# Swapping side chains on a minibinder for UPF0102 protein AUJ55_10695

The surface this binder covered was a stretch of helix and the loops beside it on AUJ55_10695, a UPF0102 protein from Pseudomonadota. Glutamates and glutamines lined the helix, with a pair of arginines in one neighbouring loop and a tryptophan in another.

Target sequence: MGLLSHLRGRRGEDQVAQHCQTLGWTILGRNLRGRRGEIDLLALDGEIVVSVEVRLRGTLDQALESLTPTKVRRWIQTTEEMQARFSELWDRSIRLDLLILDRHGRLEHLRNVVQNDPSHPF

Starting minibinder, 73 residues: SLFEALRNGSEEAMNEMIDKVYGGEVTEAELEIMKEALAAIRAEPHKSPKKKRFAVALEKLVRRAEEMIAENQ

Computed backbone of the complex, before any changes:
């Protein structure tokens, strides 16, 4: 993988960030590293903390097949770890979104690909 | 004490426990203290919005700590 692979990755990240900003989301962080995983982009969509996973050069079928129970659990745990950095957001619901970029620059956005409702009365 | 700090909603104590849990360093004793603090907070008749938010975070953290400790067995 040479320079072209590196440049394509950076363009994809910019396109994802631009997409999220167009939706009116506040970007909380990019390429966040946790203890057992990474988050490509973390954002705030109104009252909801949104964790974004980006698939480059993939198809919808490939992206959905990659969401094994083990990977989904890791994604949730890592998202909660990153959310914990923002004390004002500790009680916010989490949503997991998938963004798929094909080799032609077309973007497909799948909202709420994992049903997660952490809200409980206290 | 850790119990009193958590019961009183200390963000400093919460942040310390967040680091320990996600770092895999939480002990069973610390887990028990977190559970006791959460129960004490839940028993309060009136809680500020800040205290309610703290309780939500503490509940999540307890569940993660249980999972982390179970993974080490």

At the outset, the binder's helices 2 and 4 lay across the target from Gln77 to Asp91. Each round made one swap in the incumbent, the best design so far. However plausible they look, the structures and binding effects here were all computed, not measured.

## Round 1: E59N

Introduced into the starting binder, E59N was a large setback for predicted binding. Neither Glu59, in the binder's helix 4, nor its replacement kept a lasting contact with the target, so contacts did not explain the loss. Asparagine is a poor helix former and may have unsettled a helix that carried much of the interface.

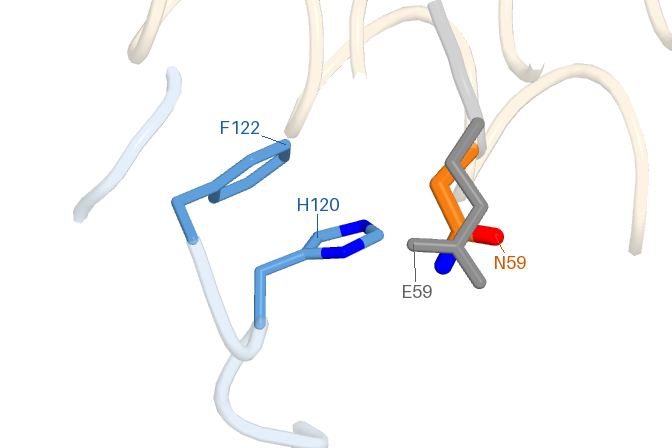
E59N near target His120 and Phe122, with the old side chain in gray, the new one in orange and target residues in blue. In every panel, a dashed line is a polar contact in that particular model; some don't hold up in repeat predictions, and the text doesn't count them.

## Round 2: I18M

With I18M, binding was expected to stay about level with the incumbent. Ile18, in the binder's helix 2, rested against target Ala84, and the longer methionine also reached target Trp90. Binder Tyr22 picked up target Glu80, but binder Glu11 lost its hydrogen bond to target Ser87, and binder Arg64 left target Gln77. Gains and losses may have cancelled, and isoleucine stayed.

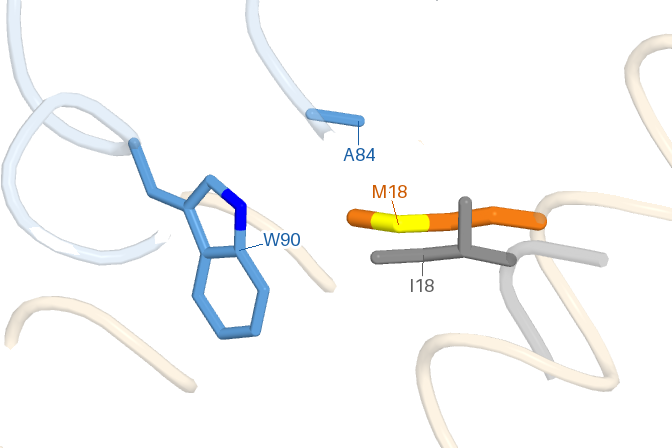
I18M beside target Ala84 and Trp90.

## Round 3: H46K

H46K probably made little difference to predicted binding. Neither histidine nor lysine engaged the target steadily from this binder loop, and the starting design remained the incumbent.

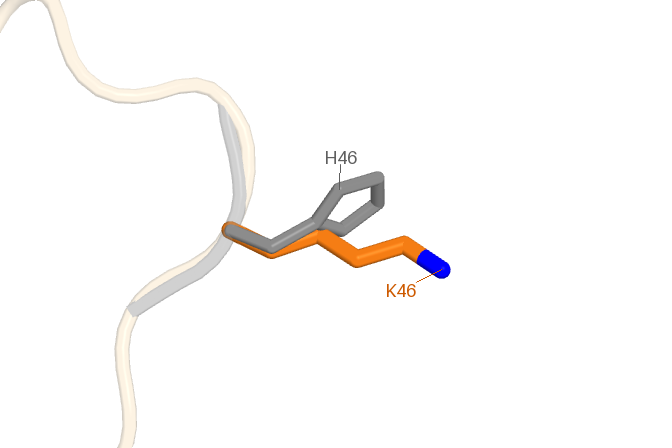
H46K, with the old binder laid onto the new pose and no target residue near enough to draw.

## Round 4: M68F

Introducing M68F was predicted to raise binding. Met68, in the binder's helix 4, had only grazed target Arg36, whereas phenylalanine settled against both Arg36 and Gln77. A rigid aromatic ring offers a broad face to the flat ends of arginine and glutamine, which may explain the gain. This variant became the incumbent.

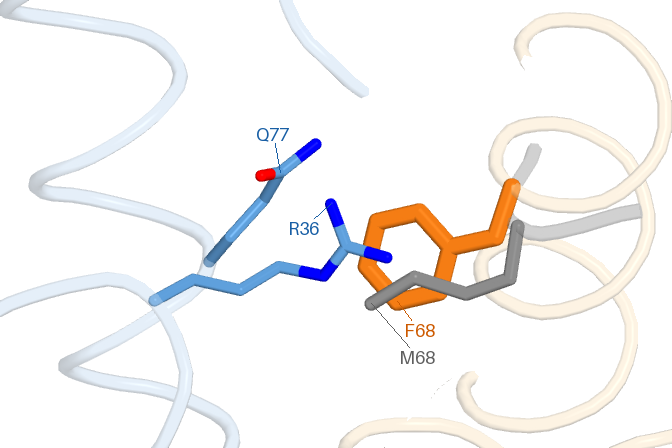
M68F with target Arg36 and Gln77.

## Round 5: E67W

In the new incumbent, E67W was a roughly neutral change for modelled binding. Glu67, in the binder's helix 4, had been hydrogen-bonded to target Gln77. Tryptophan gave up that bond and instead lay against target Arg73, Gln77 and Phe122. The added surface seemed only to repay the lost polar contact, and the swap was not kept.

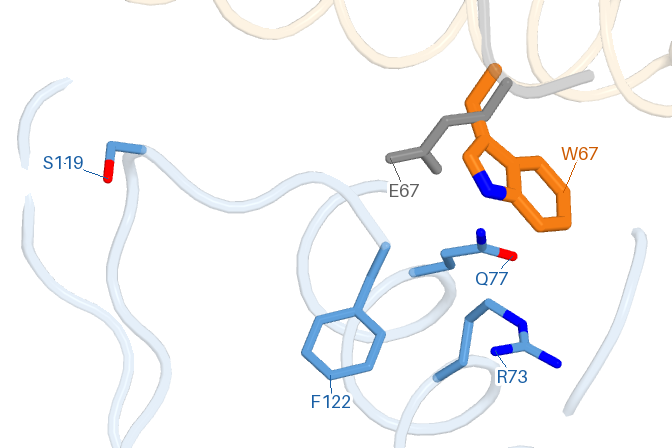
E67W among target Arg73, Gln77, Ser119 and Phe122.

## Round 6: E67K

With E67K, binding was expected to fall below the incumbent's. Lysine also lost the bond to target Gln77, but merely brushed target Phe122 in return. Binder Phe68 came away from target Arg36, although binder Tyr22 gained target Glu80. Unlike tryptophan, lysine apparently offered too little compensation, and its positive charge may have been unwelcome near target Arg73. The binder kept Glu67.

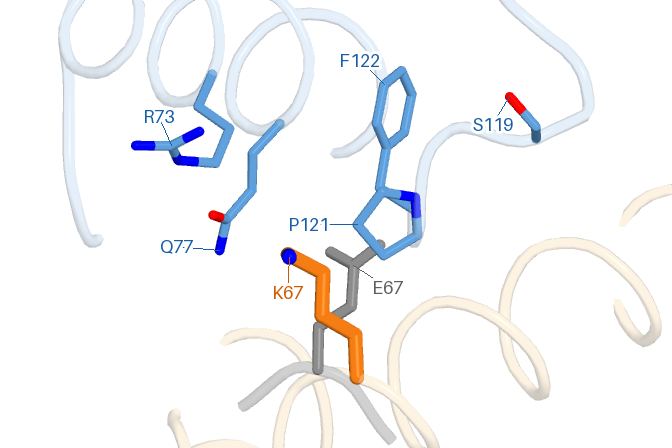
E67K with target Arg73, Gln77, Ser119, Pro121 and Phe122.

## Round 7: Y22Q

Y22Q probably impaired binding, and the predicted loss was large. Tyr22, in the binder's helix 2, had nestled against target Arg35 and Glu81. With glutamine there, the binder could not be placed reliably on the target, so its new contacts were unknown. The result suggested that a slim, flexible amide could not stand in for the ring.

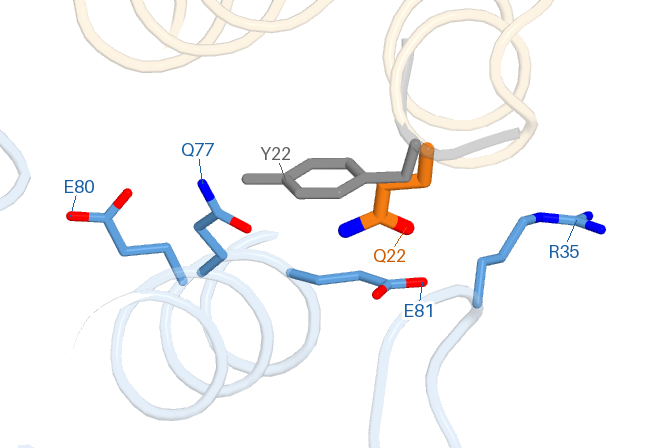
The Y22Q variant laid onto the earlier design's pose, with target Arg35, Gln77, Glu80 and Glu81.

## Round 8: F54Y

Introducing F54Y left computed binding essentially intact. Either ring, projecting from the binder's helix 4, leaned on target Trp90. The extra hydroxyl found no evident partner, and the hydrogen bond from binder Glu11 to target Ser87 disappeared without a clear penalty. Phenylalanine was retained.

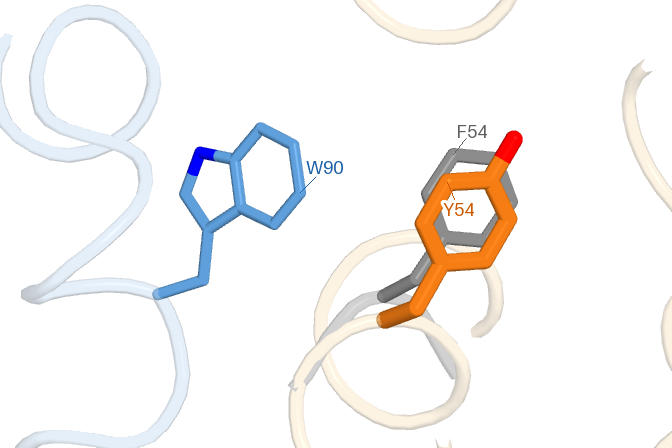
F54Y next to target Trp90.

## Round 9: R63N

R63N was a neutral change for predicted binding and was not adopted. Position 63, in the binder's helix 4, had no persistent target contact before or after. That this helix tolerated asparagine here suggested that helix preference alone was an incomplete explanation for E59N.

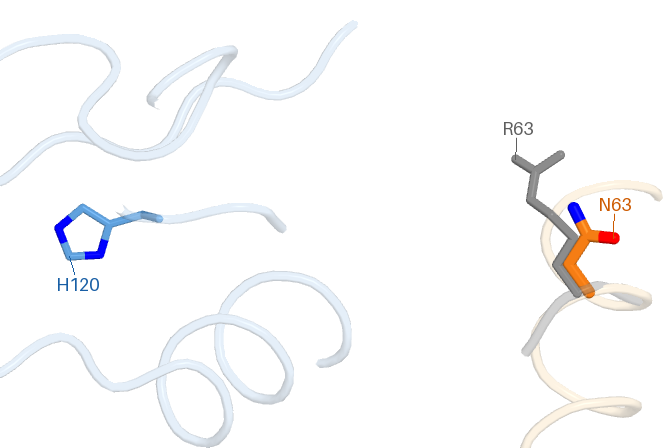
R63N near target His120.

## Round 10: R63A

With R63A, binding was expected to remain close to the incumbent's. Alanine, like arginine, formed no stable contact with the target, so the binder seemed to need neither length nor charge here. With nothing gained, it kept Arg63.

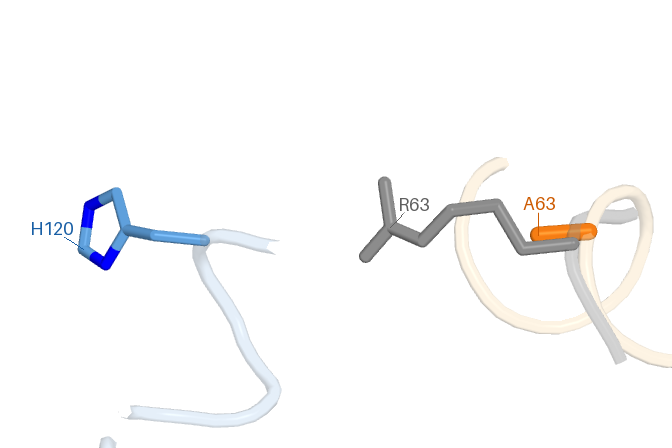
R63A near target His120.

## Round 11: Y22F

Y22F probably weakened binding, according to the prediction. Phenylalanine stayed against target Glu81, traded target Arg35 for Glu80 and made a backbone hydrogen bond with target Arg36. It fared less badly than glutamine, which implied that the ring did part of the work and that tyrosine's hydroxyl helped suit it to these charged surroundings. Tyrosine stayed.

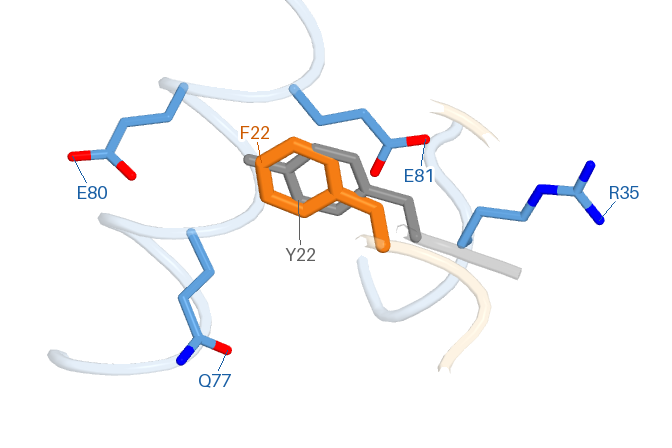
Y22F among target Arg35, Gln77, Glu80 and Glu81.

## Round 12: F68Y

Introducing F68Y was predicted to leave binding about the same. Tyrosine at binder position 68 held on to target Arg36 but not Gln77. An aromatic ring against that arginine may therefore have been the main benefit of this position. The incumbent kept Phe68.

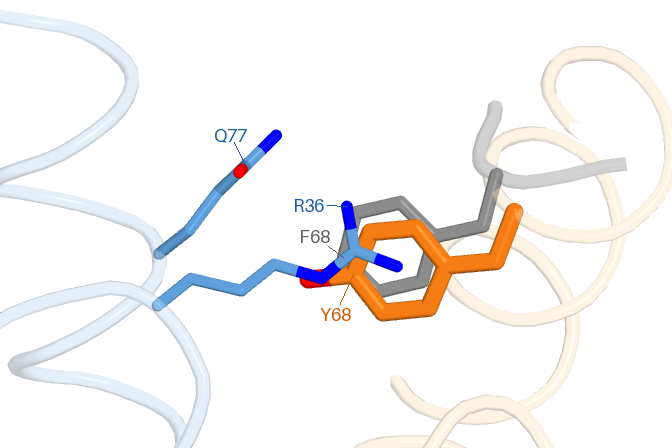
F68Y beside target Arg36 and Gln77.

## Round 13: Y22K

Placed in the incumbent, Y22K was a severe setback for computed binding. Where binder Tyr22 had fitted against target Arg35 and Glu81, lysine yielded no trustworthy bound arrangement. The target's nearby glutamates might seem natural partners for a positive charge, but lysine, like glutamine, apparently could not make up for the missing ring.

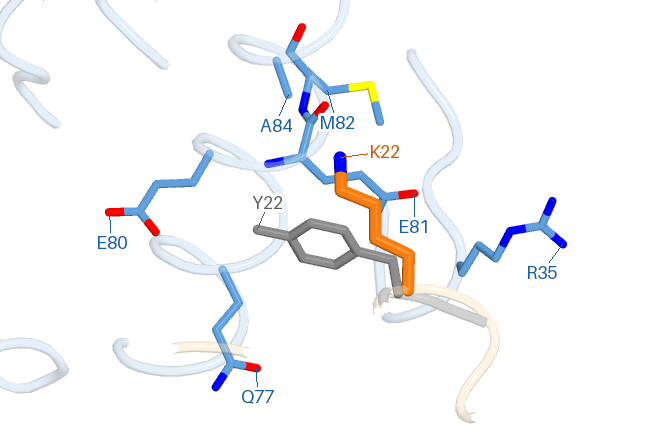
The Y22K variant laid onto the earlier design's pose, with target Arg35, Gln77, Glu80, Glu81, Met82 and Ala84.

## Round 14: A57W

With A57W, binding was expected to decrease relative to the incumbent. Ala57, in the binder's helix 4, sat against target Trp90. Tryptophan kept that contact and spread onto target Glu80, Gln83 and Ala84. Touching more of the target did not help, perhaps because the bulky ring crowded a close fit or shielded polar groups from water. The swap was dropped.

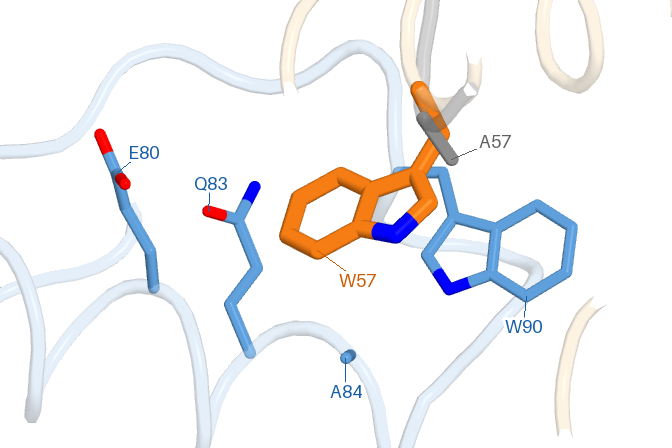
A57W with target Glu80, Gln83, Ala84 and Trp90.

## Round 15: R64K

R64K probably impaired binding, as modelled. Arg64, in the binder's helix 4, lay along target Gln77 and formed a salt bridge with target Glu80. Lysine preserved the first contact but lost the bridge despite carrying the same charge. Arginine's longer reach and forked tip were the likely difference, and it stayed.

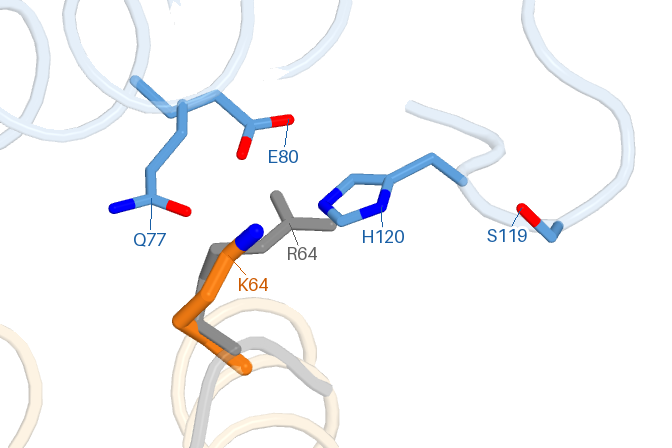
R64K with target Gln77, Glu80, Ser119 and His120.

## Round 16: I18V

Introducing I18V was predicted to strengthen binding. In the binder's helix 2, isoleucine had met target Ala84, while the shorter valine met target Arg85. Elsewhere, binder Glu11 drew against target Ser87, binder Asp19 gained a backbone hydrogen bond with target Arg35, and binder Tyr22 reached target Gln77. Methionine had brought no net gain here, but removing a carbon may have let the helix seat more closely. The swap was kept.

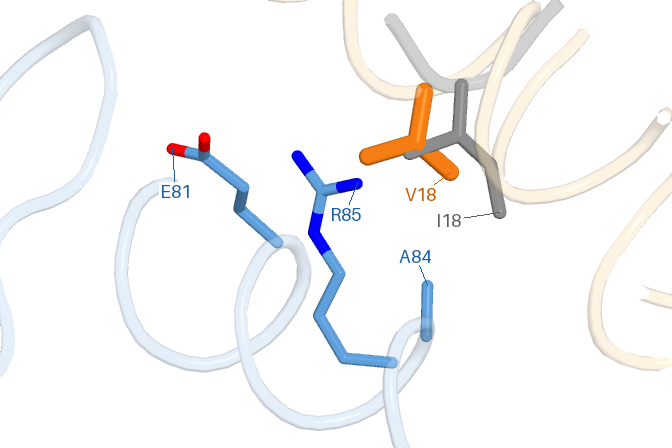
I18V beside target Glu81, Ala84 and Arg85.

## The resulting design: M68F+I18V

The best design overall carried M68F+I18V. Its predicted binding was far better than the starting binder's, and its interface was modelled with confidence.

Final sequence: SLFEALRNGSEEAMNEMVDKVYGGEVTEAELEIMKEALAAIRAEPHKSPKKKRFAVALEKLVRRAEEFIAENQ

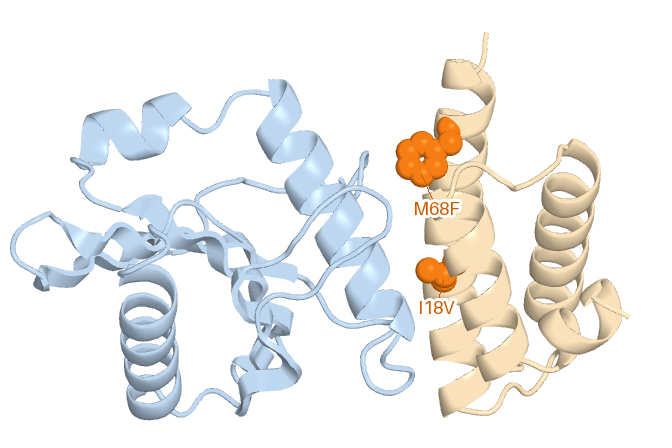
The whole final complex, with the target in pale blue, the binder in pale orange and the side chains changed by M68F+I18V as orange spheres.

## What this target wants from a binder

Near target Arg35 and Arg36, the predictions favored aromatic side chains: tyrosine at binder position 22, and phenylalanine or tyrosine at 68. Along the target helix, they favored a compact valine at binder position 18 and an arginine at 64 to bridge to target Glu80. Against target Trp90, they preferred alanine to tryptophan at binder position 57 and accepted either phenylalanine or tyrosine at 54.

Other contacts in the final model went untested by swaps. Binder Glu11, Met14, Lys50 and Arg53 also surrounded target Trp90, and binder Lys60 hydrogen-bonded to target Gln83. Binder Asp19, Glu25 and Arg53 formed salt bridges with target Arg85, Arg35 and Glu88, respectively.

On the binder, positions 46 and 63 tolerated the swaps tried. The predictions argued against losing the ring or hydroxyl at 22, forcing a bulky ring into 57, or placing lysine at 64 or 67. They also strongly disfavored asparagine in place of Glu59, a reminder that a residue can matter without steadily touching the target.